User: The target is the rubrerythrin diiron-binding domain-containing protein from Candidatus Thorarchaeota.

Target sequence: MSEATSHQHLLKLALTTAANQYDFYLKAADAATTPQVKALLMVLADTEGELVERIRLMMSTGILDAIEEVAKDTFSYDEPDPTPFGMDRTPFARSNPDTDPRLYVCNKALEKEFSGFTFYRSISSRAKSEVIRRLFEYFVSIKSQQIKRIRRVCSTF

Starting minibinder: NELEEEIERLEKKLEKFEKRRDELFDILMNLIENGEPPGDEFPHDHDDDGGSSGPYDDDSGDDRFQKILEVYPKYQEAQDKIQRTERQIDELR

In silico complex, binder last:
């Protein structure tokens, strides 16, 4: 299999993933009734939309050159905290996280972003191409930032 | 006790989901890098196969990509089950 074909398949998969997450967050934001949750979901959607456009640009301008441009940056990220919100409350005051609309949305977003983080990191650790490893480290850093945003907003609930 | 028995049950489920997740990831990477899944090990849990989900352009070079699109959601589901099971175990401890 040619390396260019493998790059195209990985970019198409990342594009599909980002587009699906964009659609999910946008629809969830449209349905959200809490202003803070709606704002969080719109920020997550905007980030996925920008990622979709960046991946499309990489595919249209030539994978190697576009990937090299992104991969020039050094990306660092904190290990994300996947702990669900709402689990440390007292038994009497404890709400079921699944029944509180804010906590439900927070935990769903957290699950989605952590799954994406794990997937992209697995690709980065297994990929044979250095350029692909650096590209998926970039995607990993984005997911780490998204998880931080979720935790910053959702920890206040 | 009953709590320890439940944790053991969940730990066995977790191992099963982890094995399935790893198998699906290997299939994905083989499809991406080598073009063929190993033999007849393409896993299918339920009939959540491509029974007709949105239209994609027919691209003959994309038969492999269509298989990638079929496997990727199954990988995601296995990963979600792992996360849920880990959470359930943590809640019991």
């Amino acid at each position: 299999m040619s390396e260019a074909t493998s790059h195209q398949h990985l970019l198409k998969l990342a594009l599909t993933t980002a587009a699906n997450q964009y659609d999910f967050y946008l629809k969830a934001a449209d349905a959200a009734t809490t202003p803070q949750v709606k704002a969080l979901l719109m920020v997550l959607a905007d980030t996925e939309g920008e990622l979709v456009e960046r991946i499309r640009l990489m595919m249209s301008t030539g994978i190697l050159d576009a990937i090299e441009e992104v991969a020039k940056d050094t990306f660092s990220y904190d290990e994300p905290d996947p702990t669900p919100f709402g689990m440390d409350r007292t038994p009497f005051a404890r709400s079921n996280p699944d029944t509180d609309p804010r906590l439900y949305v927070c935990n769903k977003a957290l699950e989605k972003e952590f799954s994406g983080f794990t997937f992209y990191r697995s690709i980065s650790s297994r990929a044979k191409s250095e350029v692909i490893r650096r590209l998926f480290e970039y995607f990993v850093s984005i997911k780490s930032q998204q998880i931080k945003r979720i935790r910053r907003v959702c920890s206040t609930f | 006790n009953e709590l320890e028995e439940e944790i053991e049950r969940l730990e066995k489920k977790l191992e099963k989901f982890e094995k399935r997740r790893d198998e699906l990831f290997d299939i994905l990477m083989n499809l991406i890098e080598n073009g063929e899944p190993p033999g007849d090990e393409f896993p299918h849990d339920h009939d959540d196969d491509g029974g007709s989900s949105g239209p994609y352009d027919d691209d003959s070079g994309d038969d492999r990509f269509q298989k990638i699109l079929e496997v990727y959601p199954k990988y995601q589901e296995a990963q979600d089950k792992i996360q849920r099971t880990e959470r359930q175990i943590d809640e019991l401890r």

Model: All structures and outcomes here are computed, and none has experimental support.

User: Is the binder predicted to bind the target better with M29H+L69N?

Model: No, worse. Met29, in the binder's first helix, rests against the target's Arg126, while Leu69, in the second, makes no consistent contact. The variant cannot be placed reliably on the target. Both mutations make a greasy side chain more polar, and their effects cannot be separated.

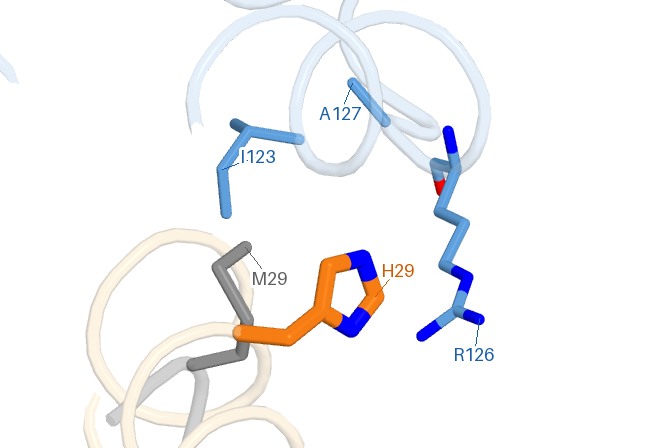
M29H beside the target's Ile123, Arg126 and Ala127, with the old side chain gray, the new one orange and target residues blue. Each close-up shows one of several predicted models, with close polar atoms joined by dashes; only those that persist from model to model count as bonds in the text.

User: Is M29F alone predicted to strengthen or weaken binding?

Model: Neither; predicted binding stays about the same. The ring keeps the contact with the target's Arg126 and reaches Ala127. However, the binder shifts, losing hydrogen bonds from its Ile32 backbone to target Ser6 and from its Tyr72 to target Thr17. Gain and loss may cancel, and Met29 stays.

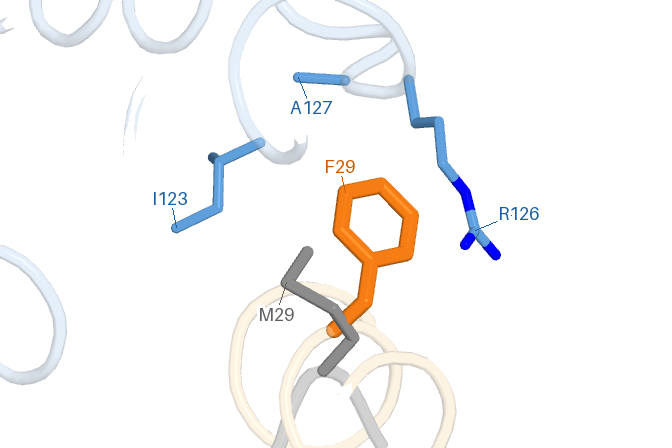
M29F with the target's Ile123, Arg126 and Ala127.

User: Is F25T likely to make the binder stickier?

Model: No, likely less sticky. Phe25, in the binder's first helix, covers the target's Phe119, Ser122, Ile123 and Arg126. With threonine, the binder's placement is uncertain. A small, partly polar side chain probably covers this largely greasy patch poorly.

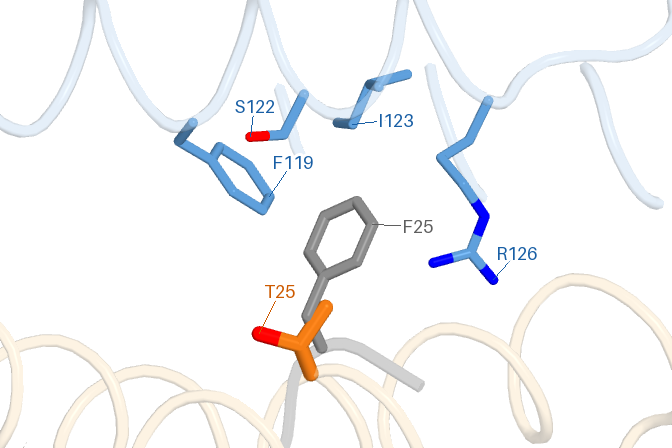
F25T laid onto the earlier design's pose, with the target's Phe119, Ser122, Ile123 and Arg126.

User: Does D80S+Q83R improve predicted binding?

Model: No, it is about the same. In the binder's second helix, Asp80 has no lasting contact, whereas Ser80 hydrogen-bonds to the target's Glu111. Gln83 only grazes target Glu111, Phe114 and Ser115, whereas Arg83 lies against Phe114. Losses may offset this: binder Arg87's salt bridge to Glu111, Tyr72's hydrogen bond to target Thr17, and Phe65's contact with target His9. Neither mutation is kept.

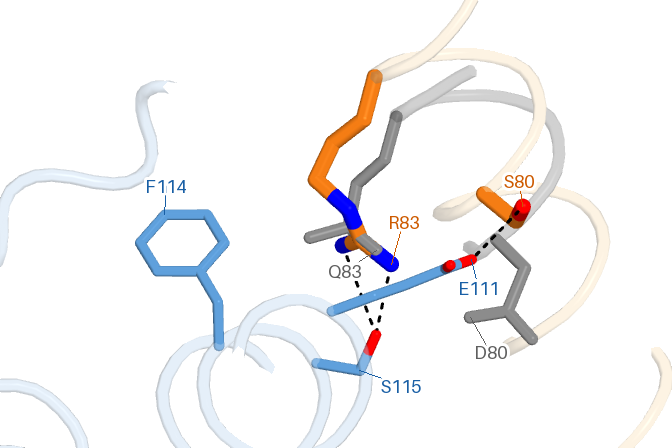
Q83R and D80S with the target's Glu111, Phe114 and Ser115.

User: Should F25W strengthen or weaken binding?

Model: It is predicted to weaken it. No dependable binding arrangement emerges. Tryptophan offers plenty of nonpolar surface, but its double ring may be too bulky for the space Phe25 fills between the target's Phe119 and Arg126.

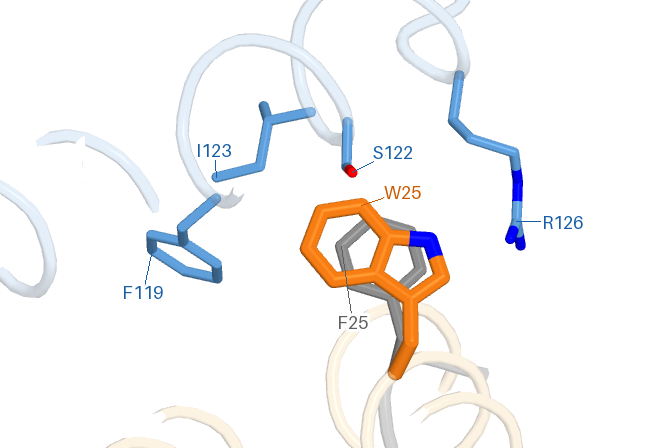
F25W laid onto the earlier design's pose, with the target's Phe119, Ser122, Ile123 and Arg126.

User: Is the binder likely to be stickier with E33P?

Model: No, likely unchanged. Glu33, in the binder's first helix, lightly brushes the target's Met1, Ser6 and Arg126 through Lys128. With proline, which tends to disrupt helices, the binder sits differently, and the Pro33 backbone hydrogen-bonds to target Asn20. This arrangement brings no predicted advantage, so Glu33 stays.

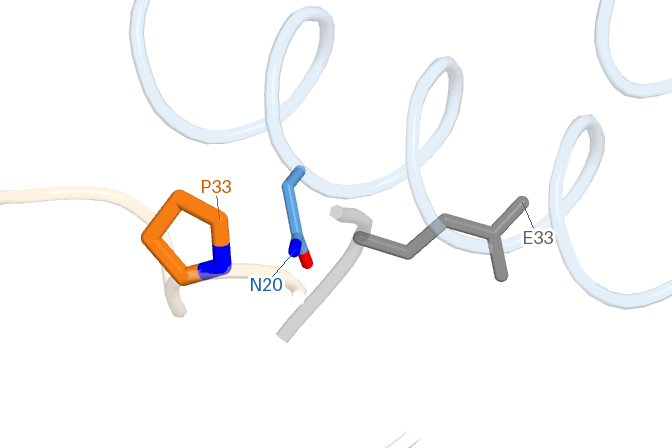
E33P with the target's Asn20, the old binder laid onto the new pose.

User: Is binding expected to be better with F65L+Y72T?

Model: No, about the same, though the variant's position on the target is doubtful. In the binder's second helix, Phe65 touches the target's His9 and Lys12, while Tyr72 touches Leu13 and Phe119 and hydrogen-bonds to Thr17. The contacts do not explain why removing both rings costs so little. The starting binder remains the best design so far.

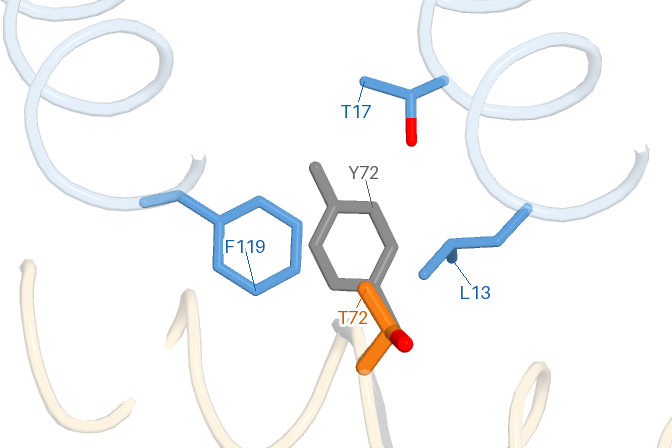
Y72T with the target's Leu13, Thr17 and Phe119.

User: Is L28R predicted to strengthen or weaken binding?

Model: It is predicted to weaken it. Leu28, in the binder's first helix, only skims the target's Phe119, yet the arginine variant has no trustworthy placement. A long, charged side chain may fit badly beside this hydrophobic surface, or disturb the binder's own packing.

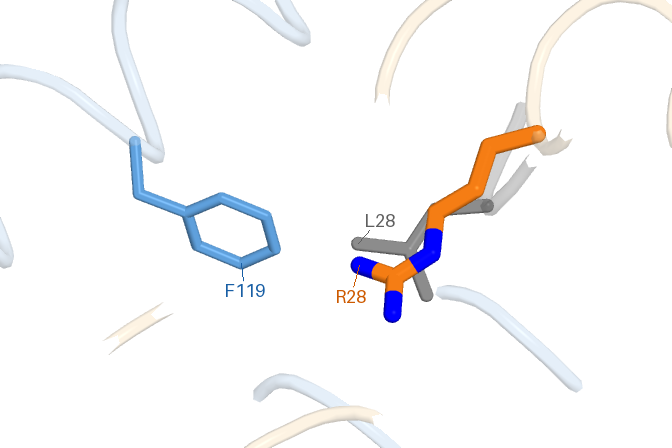
L28R laid onto the earlier design's pose, with the target's Phe119.

User: Would F25K make the binder stickier?

Model: No, likely less sticky. Phe25's contacts again give way to an uncertain arrangement. Lysine would bring a positive charge near the target's greasy Phe119 and Ile123 and its positive Arg126, probably a mismatch with both kinds of neighbor.

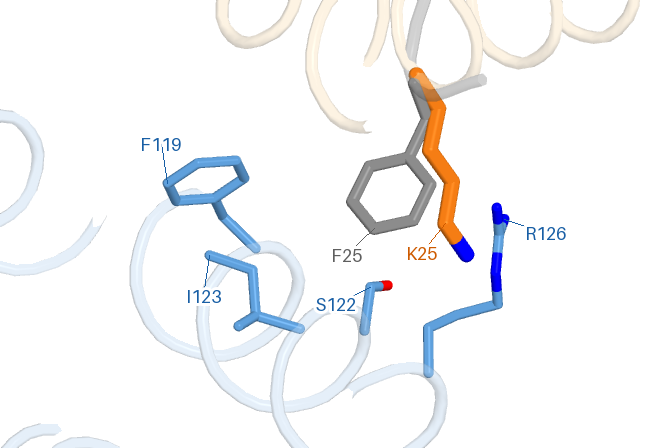
F25K laid onto the earlier design's pose, with the target's Phe119, Ser122, Ile123 and Arg126.

User: Is the binder predicted to bind better with Q79M?

Model: Yes, better. Gln79, in the binder's second helix, hardly reaches the target's Ser115 and Thr118, while methionine settles against both. Its flexible, nonpolar chain probably fits over these small residues without needing a hydrogen-bond partner. This becomes the best design so far.

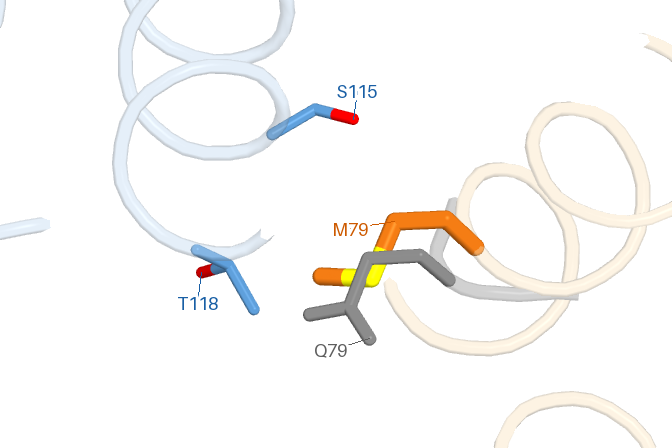
Q79M with the target's Ser115 and Thr118.

User: On that design, does Y72M strengthen or weaken predicted binding?

Model: It is predicted to weaken it greatly, and the binder's placement becomes unreliable. The mutation removes both the ring against the target's Leu13 and Phe119 and the hydroxyl bonded to Thr17. Either could matter, although the earlier tie with F65L+Y72T cautions against calling them indispensable. Tyr72 stays.

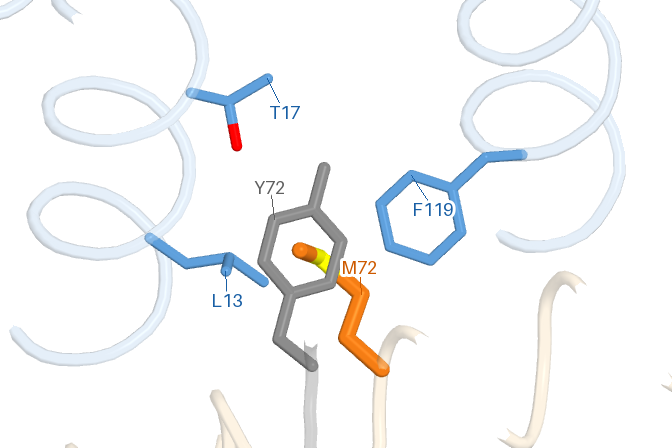
Y72M with the target's Leu13, Thr17 and Phe119.

User: Is F25I likely to make the binder stickier?

Model: Yes, likely stickier. Ile25 keeps the contacts with the target's Phe119, Ser122 and Arg126 but gives up Ile123. Binder Met29 now also reaches target Ala127, though binder Arg87 comes near the like-charged target Lys108. Given the threonine, tryptophan and lysine results, position 25 seems to suit a fully nonpolar side chain of moderate size. F25I joins Q79M in the best design so far.

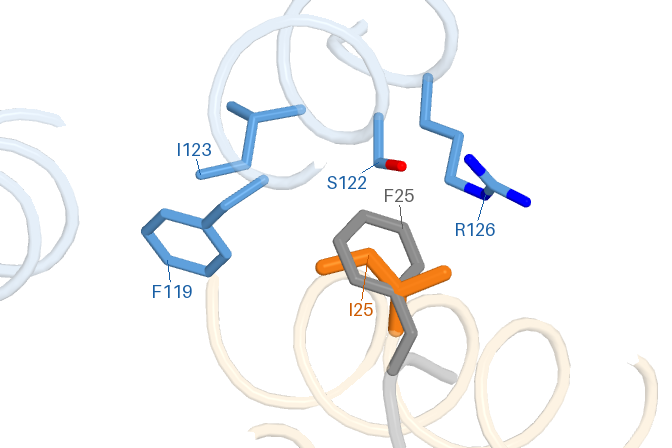
F25I with the target's Phe119, Ser122, Ile123 and Arg126.

User: With those in place, does M29F give better predicted binding?

Model: No, far worse. Binder Met29 now nestles among the target's Leu10, Ile123, Arg126 and Ala127, and with phenylalanine the complex cannot be modelled with confidence. The same mutation is neutral in the starting binder, where the binder shifts. This snugger setting may leave less room for a rigid ring, so Met29 stays.

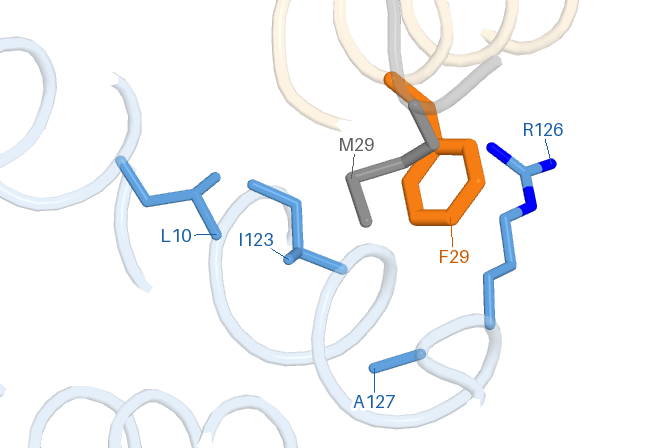
M29F with the target's Leu10, Ile123, Arg126 and Ala127.

User: Is E33S expected to strengthen or weaken binding?

Model: It is expected to weaken it sharply. Binder Glu33 now lies along Lys128, in a target loop, and hydrogen-bonds to its backbone. The serine variant finds no convincing position, perhaps because it is too short to hold that loop. Proline's earlier tie involves a different arrangement, in a binder where Glu33 has only light contacts. Glu33 stays.

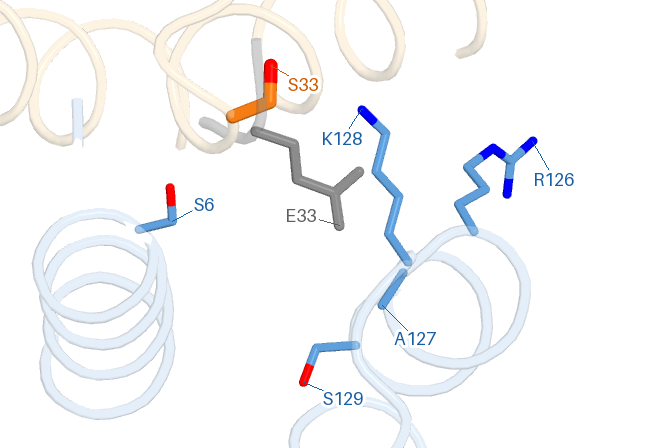
E33S laid onto the earlier design's pose, with the target's Ser6, Arg126, Ala127, Lys128 and Ser129.

User: Would the binder be stickier with Y72F?

Model: Yes, likely stickier. Phe72 still lies against the target's Leu13 and Phe119, losing just the hydrogen bond to Thr17. That bond may not repay the cost of taking a hydroxyl out of water. Together with Y72M, this suggests that the ring is the useful part of tyrosine here. Y72F is carried forward.

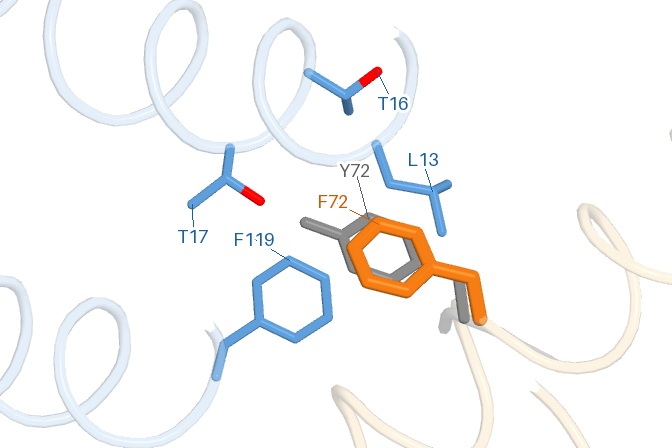
Y72F with the target's Leu13, Thr16, Thr17 and Phe119.

User: Does R64Q+F65T improve predicted binding?

Model: Yes, it does. In the binder's second helix, Gln64 touches the target's Met1, as Arg64 does. Phe65 leans on target His9 and Lys12, whereas Thr65 only grazes His9. Elsewhere, binder Glu33 gains contact with target Ala127, and binder Ile68 loses target Leu13. These contacts do not clearly explain the gain, and neither mutation can be credited alone. Both enter the best design so far.

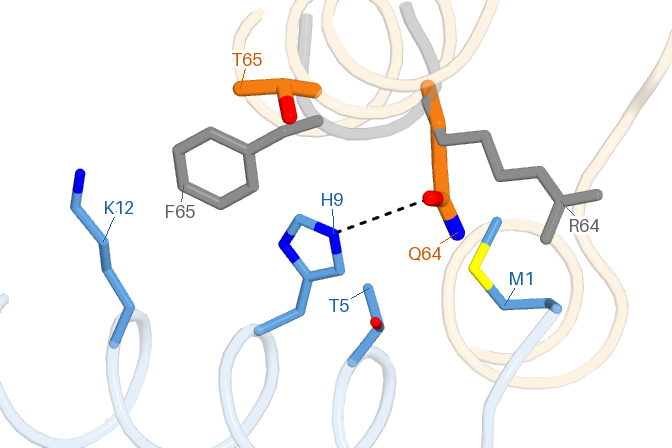
R64Q and F65T with the target's Met1, Thr5, His9 and Lys12.

User: Is S53D predicted to strengthen or weaken binding?

Model: Neither; predicted binding stays about the same. Position 53 is in a binder loop, where neither serine nor aspartate consistently meets the target, so the added charge has no evident partner. Binder Glu33 loses its contact with target Ala127, at little apparent cost. Ser53 stays.

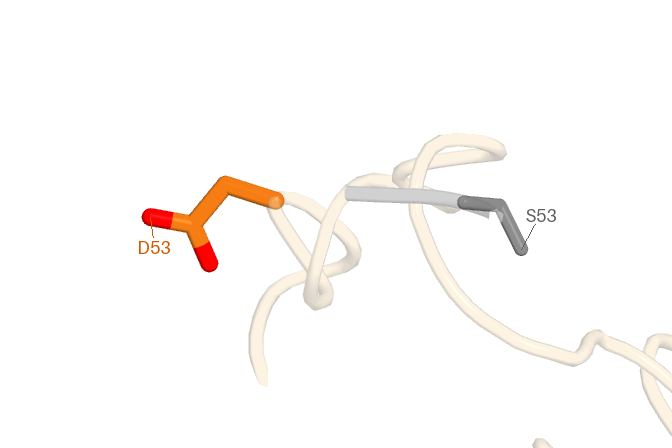
S53D with the old binder laid onto the new pose and no target residue close enough to be drawn.

User: Which design is best overall, and what does this target want from a binder?

Model: The best carries F25I+R64Q+F65T+Y72F+Q79M. It has a confidently modelled interface and is predicted to bind far better than the starting binder.

Final sequence: NELEEEIERLEKKLEKFEKRRDELIDILMNLIENGEPPGDEFPHDHDDDGGSSGPYDDDSGDDQTQKILEVFPKYQEAMDKIQRTERQIDELR

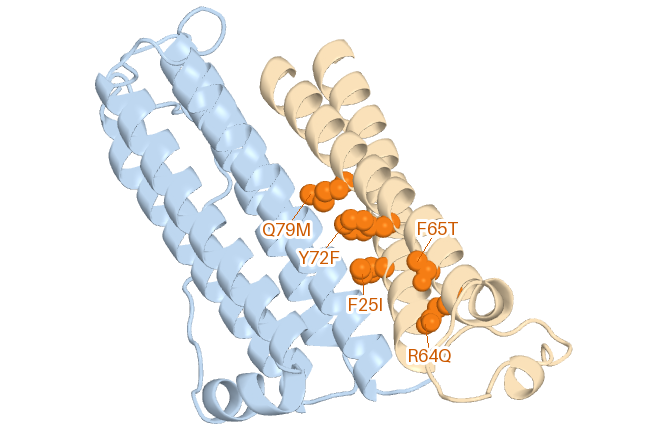
The whole final complex, with the target pale blue, the binder pale orange and side chains that differ from the start as orange spheres.

The predictions favor a nonpolar face on two binder helices, covering the target's Leu10, Leu13, Phe119 and Ile123. On the first helix, that means a medium-sized hydrophobic residue such as isoleucine at 25, leucine at 28 and a flexible methionine at 29. Binder Ile32, never varied, meets target Ser6, His9 and Leu10. On the second helix, they favor a ring without a hydroxyl at 72, beside Tyr75 on target Phe119, and methionine at 79 against target Ser115. Glutamine at 64 and threonine at 65 are favored as a pair.

Polar contacts border this face. Binder Glu33 holds the backbone of target Lys128 and appears to need its reach. Binder Asp26 and Arg87 form modelled salt bridges with target Arg126 and Glu111, though neither is tested by mutation.

The predictions argue against threonine, lysine or tryptophan at 25, arginine at 28, a rigid ring at 29 once that site is snug, serine at 33 and methionine at 72.